A minibinder for the helical surface of Drosophila GH15915

The binder covers a largely helical surface of the Drosophila protein GH15915, where aromatic and aliphatic side chains lie between a basic patch and several acidic residues. It is a 79-residue minibinder that meets this surface mainly with its first two helices and its N-terminal loop. All structures and binding effects here are computed, so they are plausible estimates rather than measurements.

Target sequence: MNVDLAKKELELMPDIIKSDANNWHQNVQLGSEQVKLYIELCMKIFAEEPILYNEETCRGKRSATQRTRAHFYKLFEVTSKMEQILAVLADITLRTEHMWQRVSMWNQDEIIQQHCIMWEMTTPKLLDYLGFFTQRYDYEWQLKEMVVSDLEYIDSSYAGYIVLETWLNNRHAGDDEFNRQLNAFYRSTGQRACSPQ

Starting binder sequence: GRRRFLKIIKEILLKVDEYDAKAKQNGSEDDEEMVLLLVLIALKIAFEVAKKYKELGDDLTDDDIDRIANEIIEEAFSN

The predicted pose of the binder on its target:
């Protein structure tokens, strides 16, 4: 094992983790806007059915069908954007897991095990943080994948806002314990914890 | 998975685009009527899938969605 290379890679990991945490938050916010748009489009689509059945003029029927088509195509765009958001979150989870696996292997070496990466961050502390973040991001990604799958079946504004609340709840990667660990991680790297209130 | 519904709707809307282009090119009233029929089929599938999801929740399968769509399409084109 090249100890000097491992130390250099360890010293880069805190910034990667910070960037990924911020990117996670940003993509969750982007996803919430897409869910809101999905709900709105669903309501517009369902509102077109009685208009199409009751409309007697060719011009009126053509107008209603064109609006309905446009709404469905916008639903496809929203779904595609949600899949892209899920892919970004999956990439963060996989990168965190990959770092965790590499640090687990390197931490078997006594020199690396005693290495101070920066400030109060040691290799064993980074290993513990990576394990925690890997598990929490993985559980949260599974929950968010379920939310995206449930979008297809929104039949009312009320059902839609329940789905939106589930997306924003961040049960695994936004609860009190996760925020405590993330703030402790920031402090160990010499950074003040962010308070997004 | 559950994206089966949207895949079916997308396939129908591709046919709608095809008939709409023909109608605009040829001035065909029959092609315009097909556009309307296909859009109504898509709406009916959307309503029936949402209704069935209310009944079955997570037990709703891709085979169930296919059956709903096929029955609606067959009914629309039968006498």
């Amino acid at each position: 094992m090249n100890v000097d290379l491992a130390k250099k890679e360890l010293e880069l990991m805190p910034d990667i983790i910070k960037s990924d945490a911020n990117n996670w938050h940003q993509n969750v916010q982007l996803g919430s806007e897409q869910v809101k748009l999905y709900i709105e489009l669903c309501m517009k689509i369902f509102a077109e059915e009685p208009i199409l059945y009751n409309e007697e003029t060719c011009r009126g029927k053509r107008s209603a069908t064109q609006r309905t088509r446009a709404h469905f195509y916008k639903l496809f765009e929203v779904t595609s954007k949600m899949e892209q958001i899920l892919a970004v979150l999956a990439d963060i989870t996989l990168r965190t897991e990959h770092m965790w696996q590499r640090v687990s292997m390197w931490n078997q070496d006594e020199i690396i095990q005693q290495h101070c990466i920066m400030w109060e961050m040691t290799t064993p502390k980074l290993l513990d943080y990576l394990g925690f973040f890997t598990q929490r991001y993985d559980y949260e990604w599974q929950l968010k994948e379920m939310v995206v799958s449930d979008l297809e079946y929104i039949d009312s504004s009320y059902a839609g806002y329940i789905v939106l609340e589930t997306w924003l709840n961040n049960r695994h990667a936004g609860d009190d314990e996760f925020n405590r660990q993330l703030n402790a991680f920031y402090r160990s790297t010499g950074q003040r914890a962010c308070s997004p209130q | 998975g559950r994206r089966r519904f949207l895949k079916i709707i997308k396939e129908i809307l591709l046919k709608v685009d095809e008939y709409d282009a023909k109608a605009k090119q040829n001035g065909s009233e029959d092609d315009e009527e097909m556009v309307l029929l296909l859009v109504l089929i898509a709406l009916k599938i959307a309503f029936e899938v949402a209704k069935k999801y209310k009944e079955l929740g997570d037990d709703l399968t891709d085979d169930d969605i296919d059956r709903i769509a096929n029955e609606i399409i067959e009914e629309a084109f039968s006498n």

Each candidate is made from the incumbent, the best design so far, and compared with it. Mutations are always in the binder.

What does phenylalanine in place of Arg3 do? This loop arginine forms a salt bridge with the target's Glu83 and lies against its Glu152. The candidate is expected to be a far stronger binder and becomes the incumbent. Phe3 keeps a backbone hydrogen bond to target Glu152 and spreads over Thr79, Glu83, Val148 and Leu151, while the binder's Arg2 takes over the salt bridge. The ring probably covers nonpolar surface that arginine uses poorly.

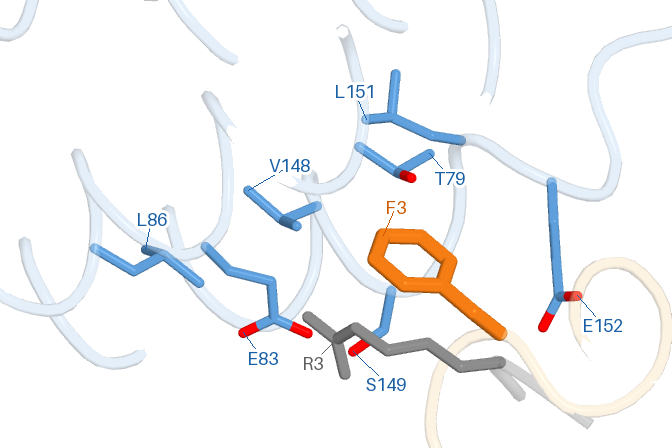
Phenylalanine (orange) in place of Arg3 (gray), with target residues including Thr79, Glu83, Val148 and Leu151 in blue. These views use one predicted model apiece and draw its polar contacts as dashes; a bond that most other predictions lack is treated as absent in the text.

How about methionine in place of Leu6 and glutamate in place of Asp20, both in the first helix? Leu6 touches the target's Tyr38, Phe76 and Glu152, and Asp20 pairs with its Arg69. Together the mutations are predicted to destabilize the complex, so the incumbent stays. Met6 trades target Tyr38 for Leu75. Glu20 keeps the salt bridge and hydrogen-bonds to target Gln66, but no longer rests against Arg69. The longer side chains may fit less snugly, though either could be responsible.

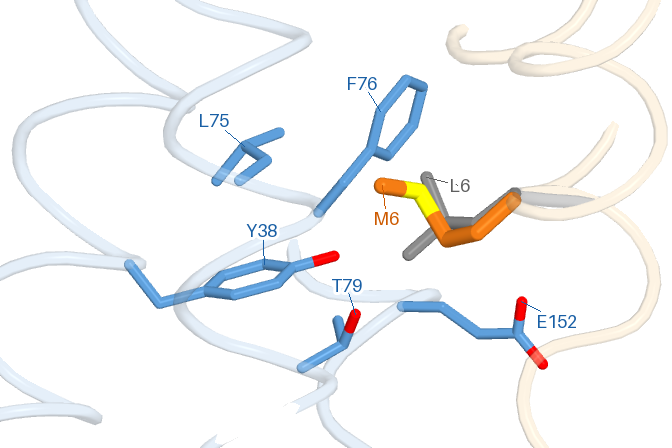
Methionine in place of Leu6, near target Tyr38, Leu75, Phe76 and Glu152.

What follows from glutamate in place of Arg2 and leucine in place of Asp20? Arg2 forms salt bridges from the loop to target Glu83 and Glu145, as Asp20 does to target Arg69. By the model, this candidate is much less likely to bind, and it is dropped. Glu2 puts a negative charge beside target Glu145, and Leu20 hardly reaches Arg69. Losing charge complementarity at both sites is the likely cause.

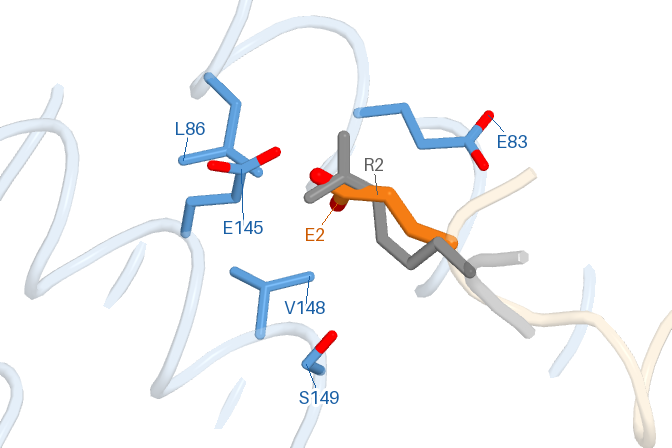
Glutamate in place of Arg2, near target Glu83, Glu145 and Ser149.

Does arginine in place of Leu40 matter? The leucine, in the second helix, rests on target Leu52. The candidate is expected to be neither a stronger nor a weaker binder, and the incumbent holds. Arg40 hydrogen-bonds to the backbone of target Leu52 and leans on the target's Tyr53, but also approaches its Lys61. Repulsion between the positive charges may cancel the gain.

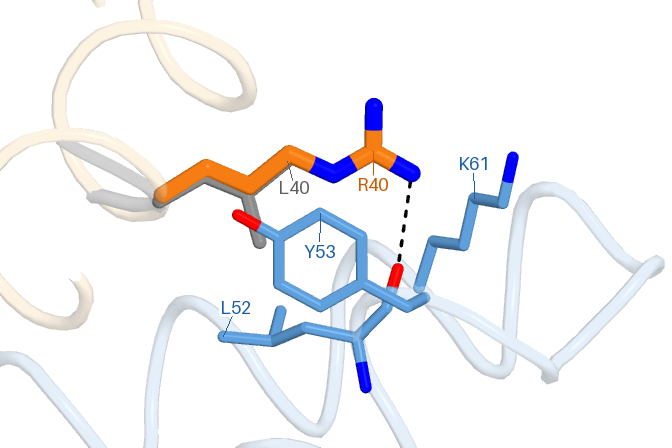
Arginine in place of Leu40, with target Leu52, Tyr53 and Lys61.

And if arginine in place of Leu40 comes with alanine in place of Val16? Leu40 touches target Leu52, while Val16, in the first helix, sits against target Arg69. This pair is predicted to stabilize the complex, and both mutations are carried forward. Ala16 only grazes Arg69, and Arg40 lies along target Leu52 and Tyr53, making its hydrogen bond without crowding Lys61. Since Arg40 alone changes little, the alanine seems to make the difference in this pairing, perhaps by letting the helices settle differently.

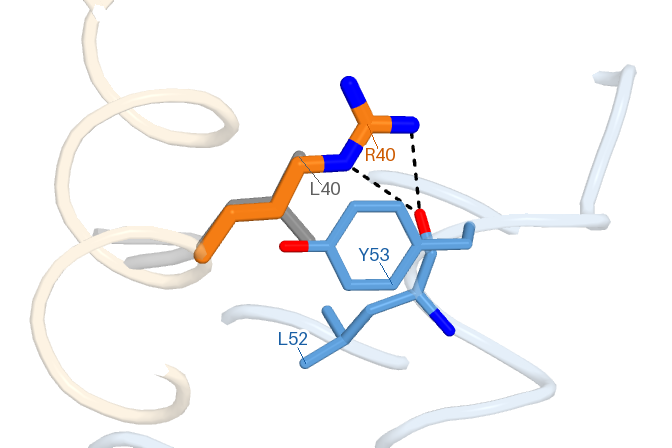
Arginine in place of Leu40, with target Leu52 and Tyr53.

What comes of threonine in place of Val39 and isoleucine in place of Leu43? In the second helix, Val39 touches target Leu52, Thr65, Thr68 and Arg69, and Leu43 touches target Ile45 and Glu49. The model finds the candidate about as likely to bind as the incumbent, which remains. Thr39 keeps only the two target threonines, whereas Ile43 adds target Glu48 and Thr68. The losses and gains may roughly balance.

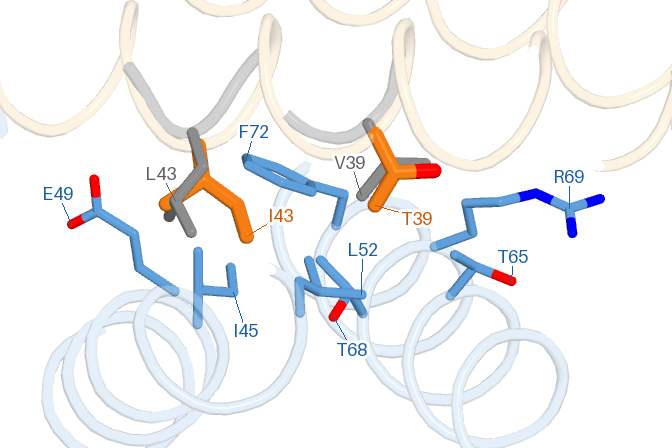
Threonine in place of Val39 and isoleucine in place of Leu43, near target Ile45, Glu49, Thr65 and Thr68.

How does the binder fare with serine in place of Phe3 and tyrosine in place of Phe5? Phe3 covers the target patch around Val148 and Leu151, and Phe5, early in the first helix, meets target Glu152 and Tyr153. A weaker binder is expected, and neither mutation is kept. Tyr5 makes much the same contacts as before, but Ser3 scarcely meets Glu152, and the binder's Arg2 loses its hydrogen bond to target Ser149. The uncovered patch is the likelier cause, although this candidate does not separate the two mutations.

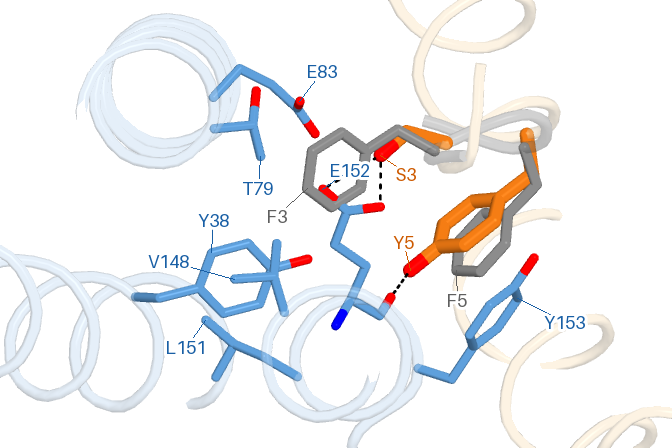
Serine in place of Phe3 and tyrosine in place of Phe5, near target Val148, Leu151, Glu152 and Tyr153.

What about glutamate in place of the binder's Tyr53, which reaches from the second helix to target Tyr153? It is predicted to leave the stability of the complex about the same, and is not adopted. Glu53 still lies against Tyr153, suggesting that this contact does not require an aromatic ring.

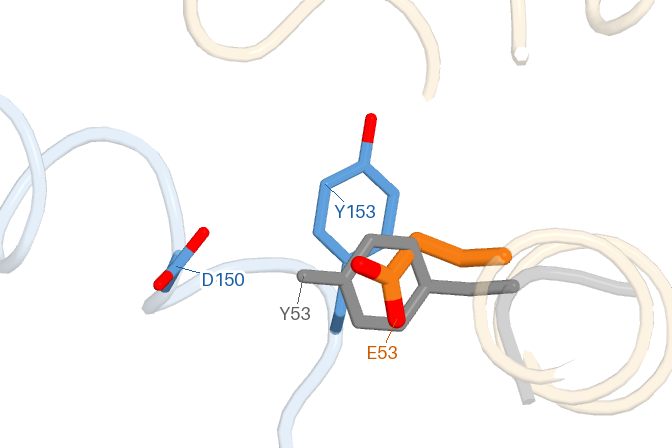
Glutamate in place of binder Tyr53, beside target Asp150 and Tyr153.

What happens with valine in place of Ile9 and tyrosine in place of Asp17? Along the first helix, Ile9 touches target Phe72, while Asp17 forms a salt bridge with target Arg69 and a hydrogen bond with Tyr73. The candidate is far less likely to bind, by the model, and is set aside. It cannot be placed reliably on the target, so its contacts are unknown. Plausibly, a bulky neutral ring cannot stand in for a small carboxylate with two partners, though the shorter valine may also contribute.

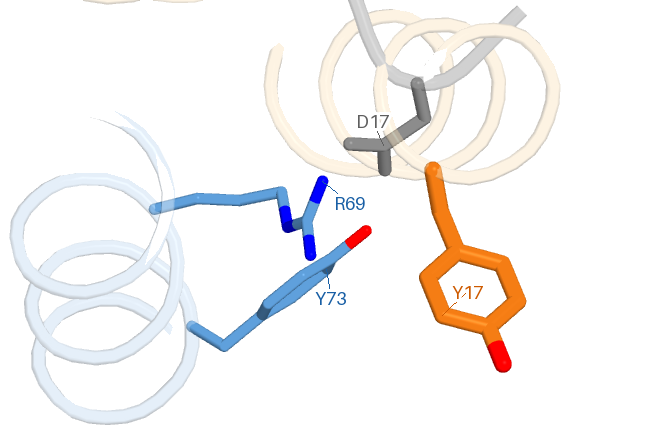
Tyrosine in place of Asp17, with target Arg69 and Tyr73.

Does methionine in place of Leu43 change things? The leucine lies against target Ile45 and Glu49. Predicted binding strength is essentially unchanged, so leucine stays. Met43 keeps both neighbors and extends to target Thr68 and Phe72. The cost of ordering a more flexible side chain may offset the added contact.

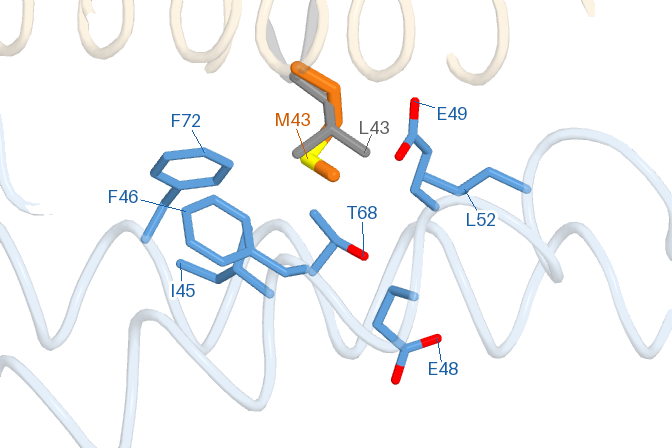
Methionine in place of Leu43, among target Ile45, Glu49, Thr68 and Phe72.

What is the effect of arginine in place of Phe3 and histidine in place of Lys54? Phe3 lies across target Thr79, Val148 and Leu151, and Lys54, in the second helix, pairs with target Asp155. The combination is predicted to destabilize the complex greatly and is discarded. Arg3 finds no lasting partner, His54 barely reaches Asp155, and the binder's Arg2 loses its salt bridge to target Glu145. Lost nonpolar packing and lost ion pairs probably add up.

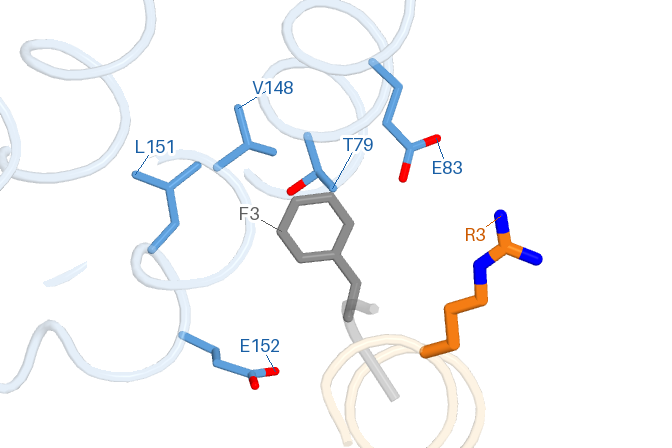
Arginine in place of Phe3, near target Thr79, Glu83, Val148 and Leu151.

How does arginine in place of Phe47 compare? This second-helix ring rests on target Phe46 and Glu49. The candidate is expected to be about as strong a binder as the incumbent and does not replace it. Arg47 keeps both contacts and adds a salt bridge to Glu49, while the binder's Asp58 comes close to target Asp150. That repulsion, or the loss of the ring, may offset the new ion pair.

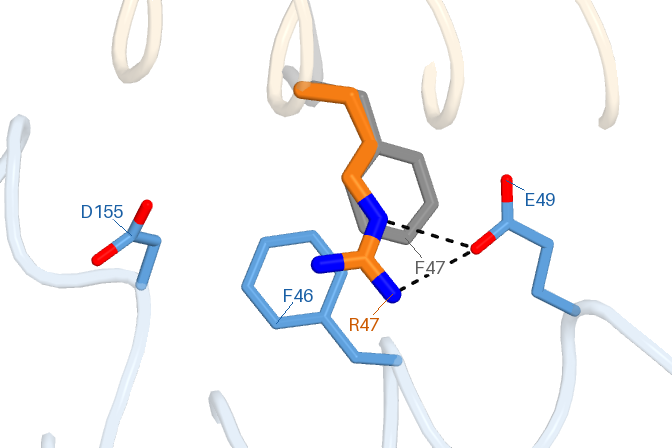
Arginine in place of Phe47, with target Phe46, Glu49 and Asp155.

What if tyrosine in place of Asp17 is paired with isoleucine in place of Leu43? Asp17 holds target Arg69 and Tyr73, and Leu43 meets target Ile45 and Glu49. A far weaker binder is expected, and the incumbent stands. The model settles on no trustworthy arrangement of the two proteins. Isoleucine is tolerated here alongside Thr39, whereas both candidates carrying Tyr17 fare badly, which points to the replacement of Asp17.

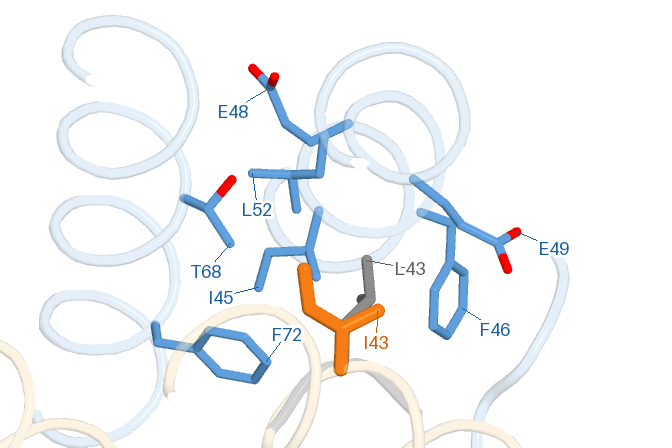
Isoleucine in place of Leu43, with the candidate laid onto the incumbent's pose, near target Ile45, Glu49 and Thr68.

Does leucine in place of Glu33 make a difference? This second-helix glutamate only brushes target Lys61. By the model, binding is about equally likely, and the glutamate is retained. Leu33 makes no persistent contact with the target, so the position probably contributes little.

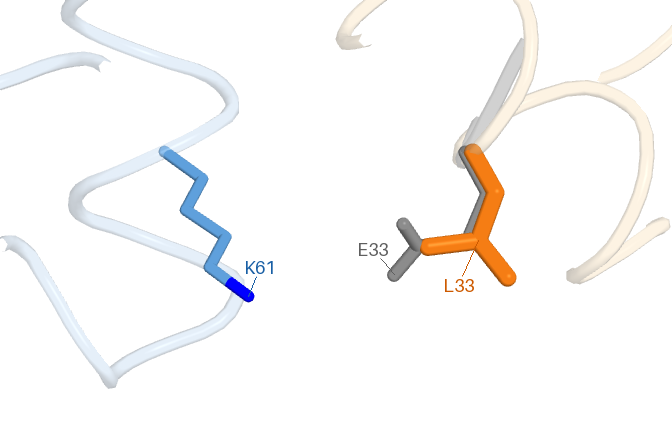
Leucine in place of Glu33, with target Lys61.

What do alanine in place of Phe5 and lysine in place of Phe47 bring? Phe5 lies on target Glu152 and Tyr153, and Phe47 on target Phe46 and Glu49. The two are predicted to stabilize the complex, and this candidate becomes the incumbent. Ala5 keeps only its backbone hydrogen bond to Glu152, while Lys47 retains both neighbors and forms a salt bridge with Glu49. Elsewhere, binder Ile9, Leu36 and Ala42 gain contacts with target Phe76, Leu52 and Phe72, respectively, though binder Arg2 loses its bridge to Glu83. Arginine at position 47 makes the same ion pair with no predicted gain, so a closer overall fit may matter more than the charge. Neither mutation can be credited alone.

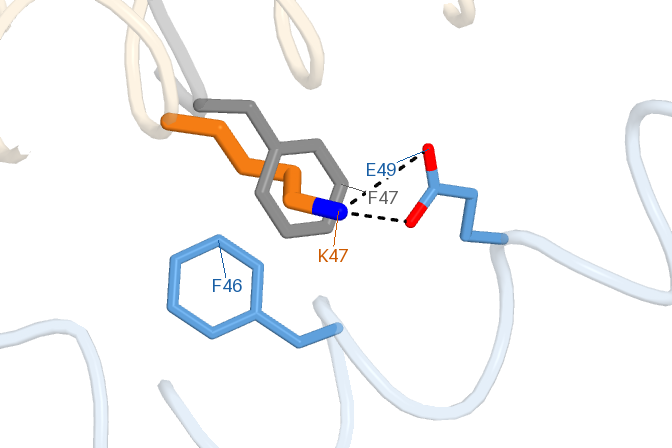
Lysine in place of Phe47, with target Phe46 and Glu49.

This candidate is the best overall. It carries Phe3, Ala5, Ala16, Arg40 and Lys47, has a confidently modelled interface, and is expected to be a far stronger binder than the starting design.

Final binder sequence: GRFRALKIIKEILLKADEYDAKAKQNGSEDDEEMVLLLVRIALKIAKEVAKKYKELGDDLTDDDIDRIANEIIEEAFSN

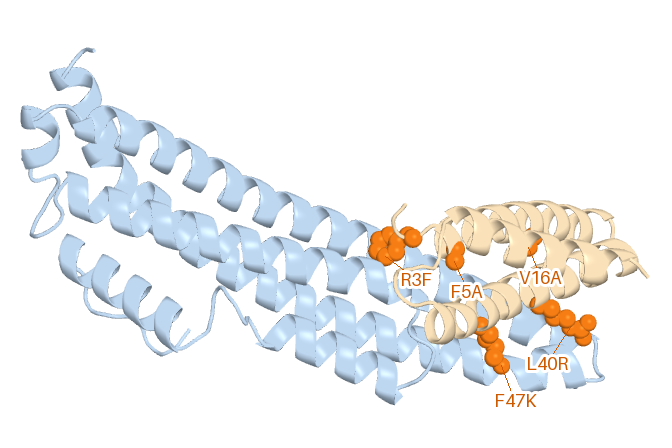
The whole final complex, with the target pale blue, the binder pale orange and side chains that differ from the start as orange spheres.

What, then, does this target want from a binder? The predictions most clearly favor phenylalanine at binder position 3, covering target Thr79, Val148 and Leu151. They also appear to favor matched charges: Arg2 beside target Glu145, the short carboxylates of Asp17 and Asp20 at target Arg69, and Lys54 at target Asp155. Binder Leu6, Ile9 and Leu13 supply aliphatic packing around target Phe72 and Phe76. Small residues at binder positions 5 and 16 are favored in combination with long basic ones at 40 and 47, while positions 33, 39, 43 and 53 tolerate the substitutions tried. The predictions argue against serine or arginine at position 3, tyrosine at 17, and an acid at 2 combined with a nonpolar residue at 20.